The target is an endoribonuclease L-PSP family protein from Burkholderiales.

Target sequence: MQIIDTSALPAPAGHYSRVVAQSGFVYLSGVLPSAAGTDPVKHDFRQQAQAVLRQCEQVLAAAGCTYADVVQATAYIVGSENWGVFNEVYAGFLGPHKPARTVVPVAELHYGYLVEVQLVAFNPRLAGAD

Starting minibinder sequence: SPFRGLELREAFERLRSLWRAAKRPSGKARLIEEAAKALGVGDEKALKEHAKEIVRRLEAGEDPEALLDEAKKFIIQHLPQ

Computed backbone of the complex, before any changes:
């Protein structure tokens, strides 16, 4: 297992790695809008979803990936009424790419955020025999 | 700490009130540090460097309200997950 260098981003504040790679698969920890400095009180669901997906793009780039390399996406949302807005924002970032996906309505997220996203991507350059 | 036990929204509301009342740059910067620590920010080095920067910018005459907004982003980006 390789921990990917994300030193351009603030260090993880907890017992986790931001990104790990194993056999070419790239696993992101869940990304909250807090990673982008987004205030959960000032910003609505659409703004938070955009901030999360923009941040995920930067984290993917640290592993040499883009959204086109994503194989699985899991989204946790507060308020199932926000599902349609999530679909719109998500499709905007993913474009024609349609990886495996699950959207899970939850009771609450840390710090009062409304959305958290976890991605798995594949980078064949990281599939070496280590 | 005037922020002990507060959740994020409550801490930020109190921070804004205390920020506006504090007269000196060092007092304003200390409020940012205290709020951050109460919210669980553990990167002491980053907090100290940020506090020095806040003092310098206030002394240079930058808008205190804009600086508070920037400091809130700093706190949020360093929150434990």
């Amino acid at each position: 297992m390789q921990i990917i260098d994300t030193s351009a981003l603030p260090a993880p504040a907890g017992h986790y790695s931001r990104v790990v790679a194993q056999s070419g698969f790239v696993y992101l920890s869940g990304v909250l809008p807090s990673a982008a400095g987004t205030d959960p009180v000032k910003h609505d669901f659409r703004q938070q979803a955009q901030a999360v997906l923009r941040q995920c793009e930067q984290v993917l780039a640290a592993a040499g990936c883009t959204y086109a390399d994503v194989v699985q996406a899991t989204a946790y949302i507060v308020g199932s009424e926000n599902w349609g807005v999530f679909n719109e924002v998500y499709a905007g970032f993913l474009g024609p790419h349609k990886p495996a996906r699950t959207v899970v309505p939850v009771a609450e997220l840390h710090y009062g955020y409304l959305v958290e996203v976890q991605l798995v991507a594949f980078n064949p350059r990281l599939a070496g025999a280590d | 700490s005037p922020f002990r036990g507060l959740e994020l929204r409550e801490a930020f509301e109190r921070l804004r009130s205390l920020w506006r009342a504090a007269k000196r740059p060092s007092g304003k910067a200390r409020l940012i540090e205290e709020a951050a620590k109460a919210l669980g920010v553990g990167d002491e080095k980053a907090l100290k460097e940020h506090a020095k920067e806040i003092v310098r910018r206030l002394e240079a005459g930058e808008d205190p309200e804009a600086l508070l907004d920037e400091a809130k982003k700093f706190i949020i980006q360093h929150l434990p997950q």

All structures and binding outcomes described here are predicted by computation, and none is measured.

For the binder substitution K73D, the predicted outcome is a loss of affinity relative to the starting design, which serves as the first baseline. K73 lies in the binder's fourth helix and only grazes target G37. With aspartate there, the complex cannot be modelled reliably. So faint a contact explains little, although the new negative charge may be unwelcome near a target loop that carries D39.

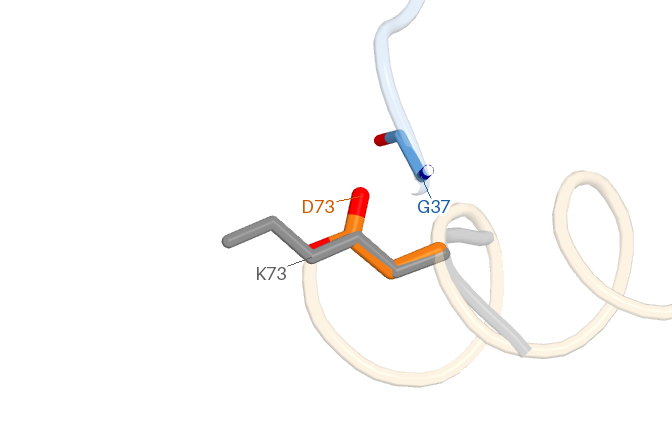
K73D is shown near target G37, with the old side chain in gray, the new one in orange and the target in blue. Each close-up shows one of several predicted models, with close polar atoms joined by dashes; the text counts only contacts that most of the models share.

When introduced together, L79F and Q81M impair predicted binding. Both lie in the binder's C-terminal tail, where L79 rests against target Y111, while Q81 forms a backbone hydrogen bond with target A13 and touches target Y16. The variant has no dependable bound arrangement. Either the added bulk of phenylalanine or the loss of glutamine's polar amide could be responsible.

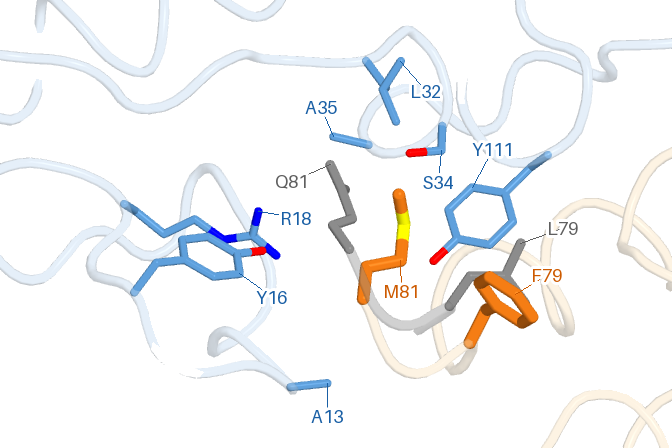
L79F and Q81M are shown with target residues including A13, Y16 and Y111.

R14K with K45E leaves predicted binding essentially unchanged, and the baseline stays. These positions, in the binder's first and third helices, make no steady contact with the target before or after substitution, which probably explains why even a charge reversal is tolerated.

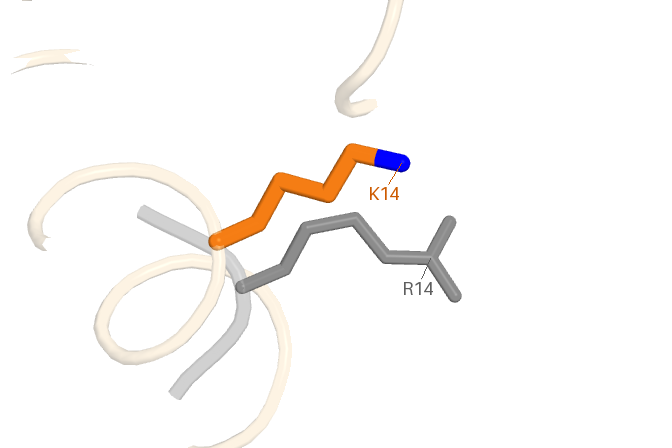
R14K is shown with no target residue near enough to be drawn.

The combination of R9F and F12Y is predicted to underperform the baseline. In the binder's first helix, R9 lies against target V41 and F12 brushes target D39. The variant trades a flexible cation for a rigid ring and adds a hydroxyl to the neighboring ring. Its placement is uncertain, and the two effects cannot be separated.

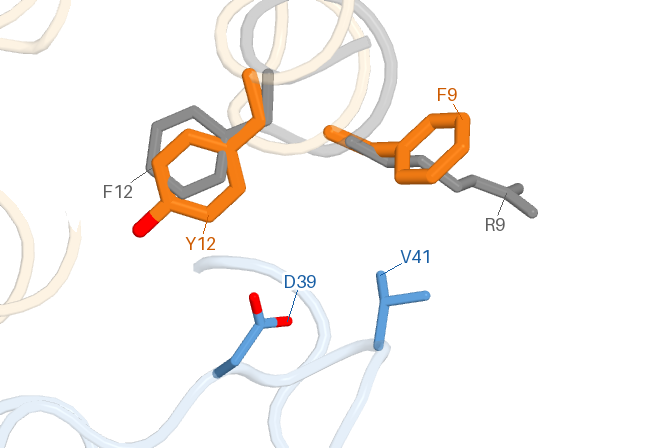
R9F and F12Y are shown beside target D39 and V41.

Set against the baseline, D69S with L79F is worse in predicted binding, and the complex is again poorly defined. Serine removes a fourth-helix negative charge that lightly touched target K42, while phenylalanine replaces the leucine against target Y111. L79F is common to this variant and an earlier weakened one, which casts suspicion on it without isolating it.

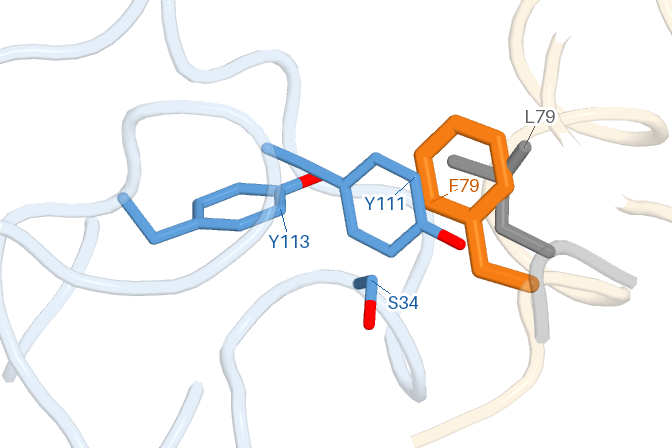
L79F is shown with target S34, Y111 and Y113.

The variant carrying R9K and R16E outperforms the baseline in predicted binding and replaces it. Where R9 pressed on target V41, K9 lightly touches target P40, V41, Y111 and G112. Binder position 16, previously without steady contact, now brings a glutamate near target D39, a pairing that should be repulsive.

Elsewhere, binder L8 gains target Y111 and Y113 and binder F12 settles against target D39, while binder I76 loses target T38 and D39 and binder Q77 loses target A36. The benefit may come from a reseating of the first helix, though neither substitution can be credited alone.

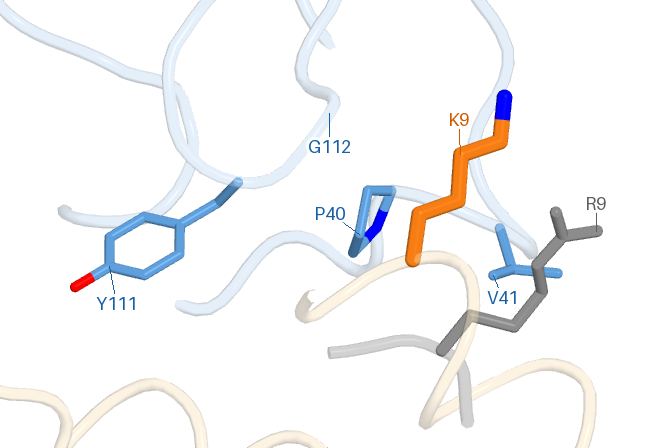
R9K is shown with target P40, V41, Y111 and G112.

For L8V with F12L, the predicted outcome is a loss of affinity. In the new baseline, binder L8 nestles against target P40, Y111 and Y113, and binder F12 covers target D39 and P40. Both replacements are hydrophobic but smaller, and no trustworthy complex emerges, perhaps because they no longer span the gap to the target.

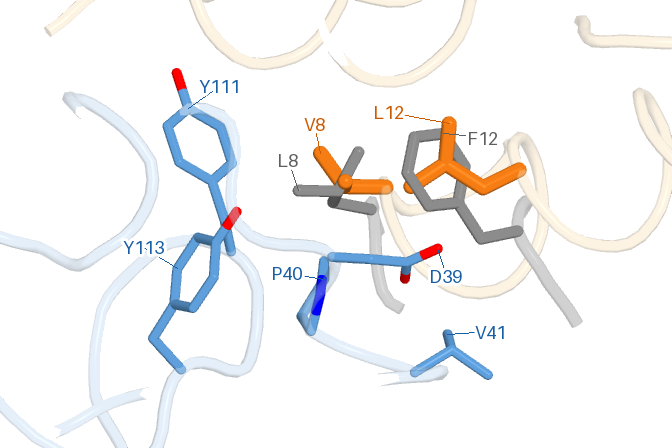
L8V and F12L are shown with target D39, P40, V41, Y111 and Y113.

Introducing I76Y and L79F into this binder severely impairs predicted binding, leaving its position on the target unresolved. Binder I76, in the fourth helix, sits against target S34 and G37, and binder L79 against target Y111. Glycine lets a partner approach the backbone closely, so aromatic rings in place of these aliphatic side chains may crowd an already close fit.

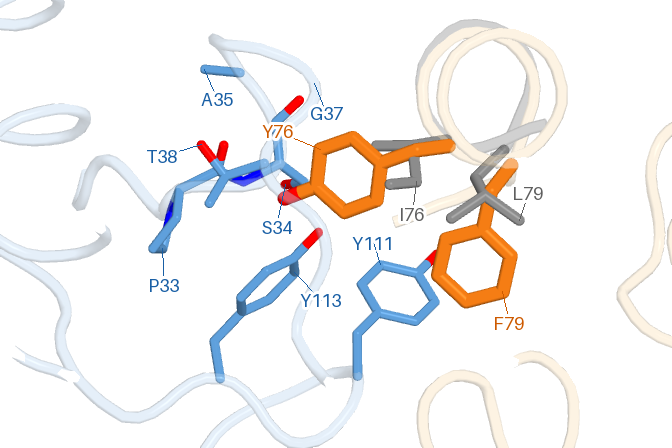
I76Y and L79F, laid onto the earlier design's pose, are shown with target residues including S34, G37 and Y111.

L8Q greatly weakens predicted binding, and no reliable complex is obtained. Made alone, it shows the importance of binder L8 directly. The rings of target P40, Y111 and Y113 offer a largely nonpolar surface that suits leucine, whereas a glutamine amide would probably shed water there without adequate hydrogen bonds in return.

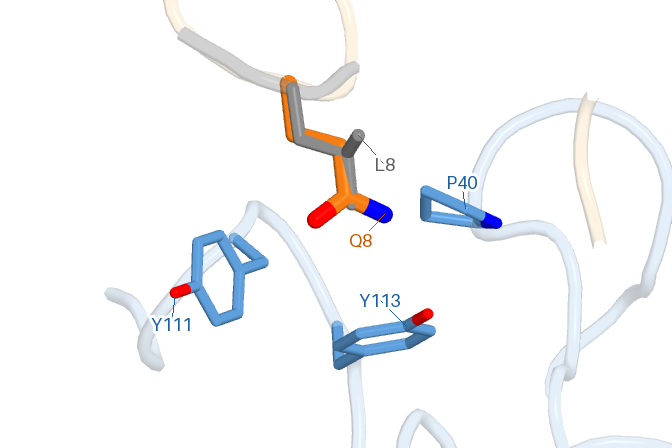
L8Q, laid onto the earlier design's pose, is shown with target P40, Y111 and Y113.

L79E is predicted to underperform the baseline by a wide margin, with no convincing bound arrangement. It replaces the binder leucine against target Y111 with a carboxylate, which is costly to remove from water and probably a poor partner for an aromatic ring.

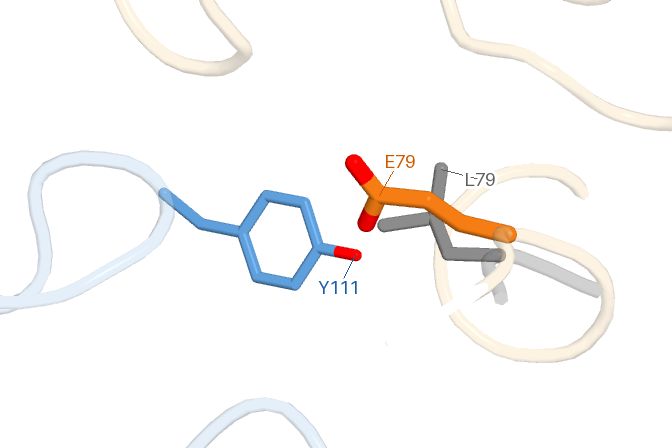
L79E, laid onto the earlier design's pose, is shown beside target Y111.

Relative to the baseline, F12N is worse in predicted binding, and its placement is uncertain. Asparagine is short and polar, and presumably cannot replace the nonpolar cover that binder F12 gives target D39 and P40.

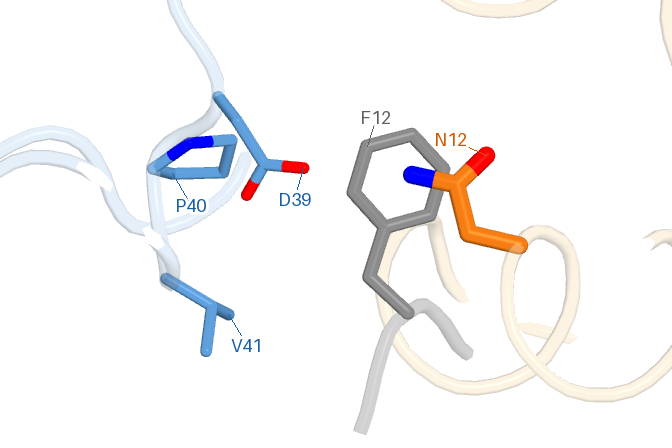
F12N is shown with target D39, P40 and V41.

The E13I variant's predicted binding surpasses that of the baseline, and the substitution is carried forward. In the binder's first helix, E13 lay against target V41, which I13 only skims. Binder K73 gains contact with target G37, while binder L8 loses target Y113. These contacts do not clearly explain the gain, though a nonpolar side chain may be a better neighbor for valine than a charged one.

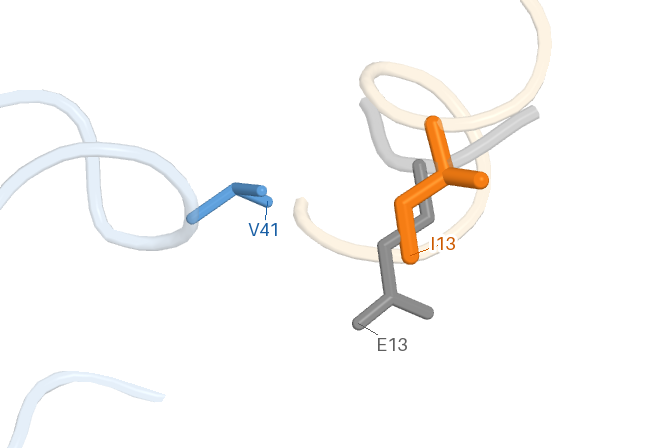
E13I is shown beside target V41.

For F12M with V55E, the predicted outcome is a gain of affinity, and both enter the baseline. Binder M12 touches target D39 more lightly than F12 did, and position 55, in the third helix, stays out of steady contact. Binder L8 recovers target Y113, and binder E16 forms a salt bridge with target K42. Against this, binder K72 approaches that same positive charge, and binder Q81 loses a backbone hydrogen bond to target Y16.

Methionine, long and nonpolar like phenylalanine but more flexible, may let the helix settle differently. An indirect contribution from V55E cannot be excluded.

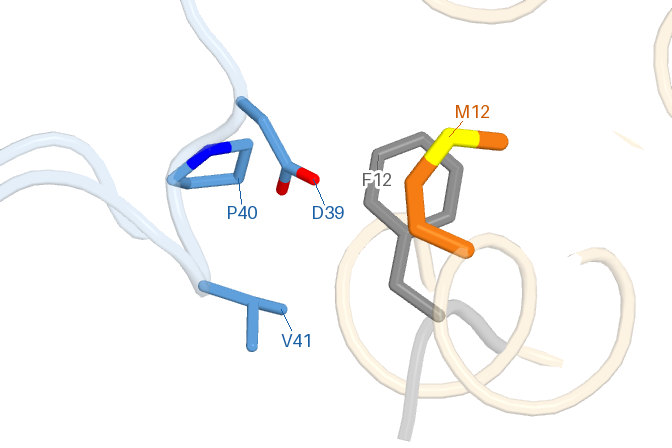
F12M is shown with target D39, P40 and V41.

When introduced into this binder, H78R improves predicted binding and is retained. At the end of the binder's fourth helix, both histidine and arginine lie against target P10. The new interaction appears nearby, a hydrogen bond from binder Q81 to target H110, suggesting that arginine helps position the tail while its aliphatic stem preserves the proline contact.

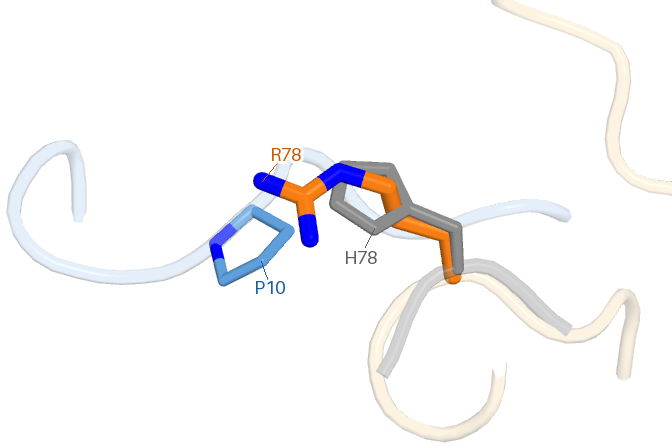
H78R is shown beside target P10.

E16W with I76L weakens predicted binding. Binder W16 gives up the salt bridge to target K42 and finds no steady contact. Binder L76 keeps target G37 and D39 but loses S34 and T38, which the differently branched isoleucine also reached. Binder D69 now pairs with target K42, and binder R20 and K72 no longer lie near that like charge, but these changes evidently do not compensate. Either substitution could account for the decline.

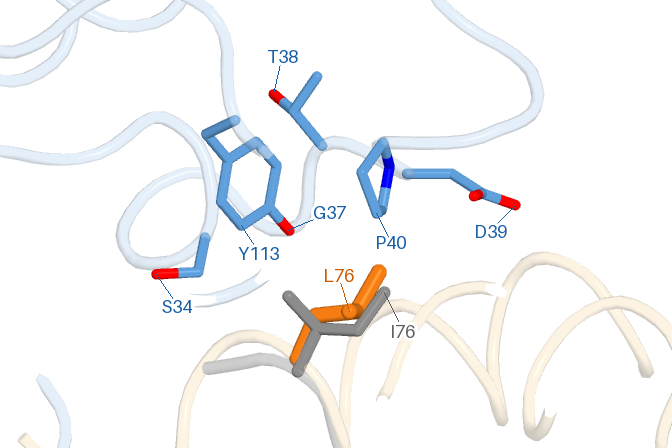
I76L is shown with target residues including S34, G37, T38 and D39.

L79Q falls far short of the baseline in predicted binding, and the complex is not reliably modelled. Glutamine is neutral, yet like glutamate it serves poorly in place of the binder leucine against target Y111. Loss of hydrophobic contact is therefore a likelier common cause than charge alone.

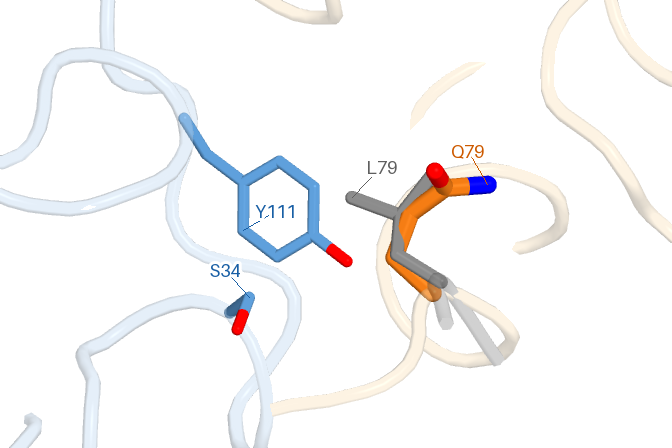
L79Q is shown with target S34 and Y111.

Compared with the baseline, R78K with L79Y is much worse in predicted binding, with no well-defined placement. Lysine keeps the charge of the binder residue that met target P10, while tyrosine puts a bulky ring where leucine met target Y111. Every variant with an aromatic residue at binder position 79 has fared worse, suggesting that shape matters as well as hydrophobicity, although each also carried a second substitution.

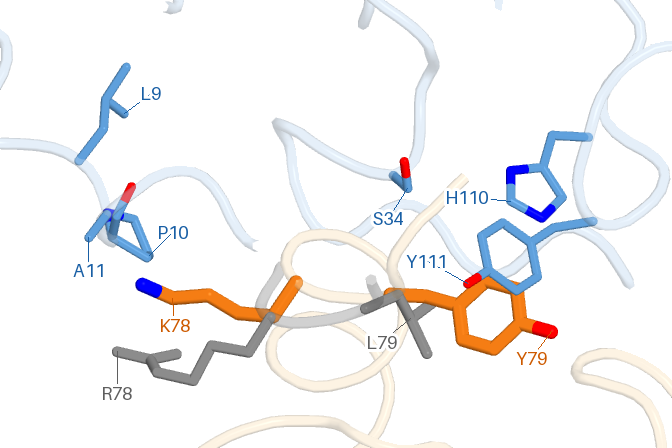
R78K and L79Y, laid onto the earlier design's pose, are shown with target residues including P10 and Y111.

The variant with Q77S and Q81Y underperforms the baseline in predicted binding. Binder Q77 made a hydrogen bond to the backbone of target A35 and lay against target A36 and G37, whereas the shorter serine merely grazes target P10, S34, A35 and G37. Binder Y81 keeps the backbone bond to target A13 and the contact with Y16, and adds contact with target L32 and a hydrogen bond to E116. It forfeits glutamine's hydrogen bonds to target S34 and H110, however, and the new interactions apparently do not offset the combined losses.

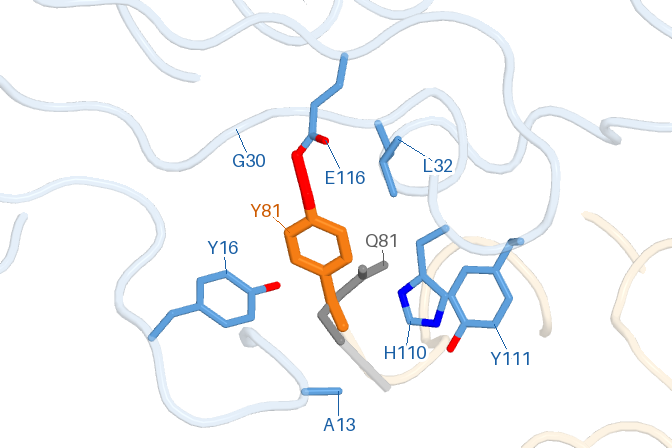
Q81Y is shown with target residues including A13, Y16, L32, H110 and E116.

The best design overall carries R9K, F12M, E13I, R16E, V55E and H78R. Its interface is modelled with confidence, and its predicted binding is far better than that of the starting design.

Final sequence: SPFRGLELKEAMIRLESLWRAAKRPSGKARLIEEAAKALGVGDEKALKEHAKEIERRLEAGEDPEALLDEAKKFIIQRLPQ

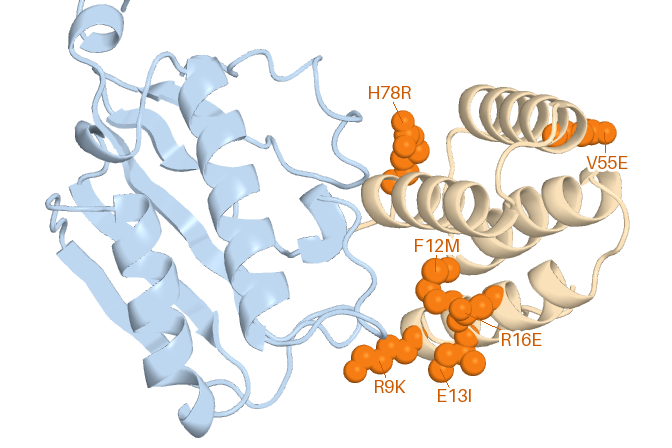
The whole final complex is shown with the target in pale blue, the binder in pale orange and the side chains that differ from the start as orange spheres.

Against this target, the predictions favor an interface carried by the binder's first helix, fourth helix and tail. The clearest preference is for leucine at binder positions 8 and 79, the former against target P40, Y111 and Y113 and the latter against target Y111. Isoleucine at binder position 76 fits the target stretch from S34 to D39. In the first helix, the favored combination is lysine at 9, a long nonpolar residue at 12, isoleucine at 13 beside target V41, and glutamate at 16 opposite target K42. Near the binder's C terminus, it is arginine at 78 against target P10, with glutamines at 77 and 81 bonding to target A35 and to target S34 and H110, respectively. Backbone hydrogen bonds from binder P80 and Q81 to target Y111 and A13 help hold the tail.

The predictions disfavor polar replacements at binder positions 8 and 79, asparagine at 12 and aspartate at 73. Less certainly, because the evidence comes from paired substitutions, they also disfavor shortening binder residues 8 or 77 and placing aromatic rings at 9, 16, 76, 79 or 81.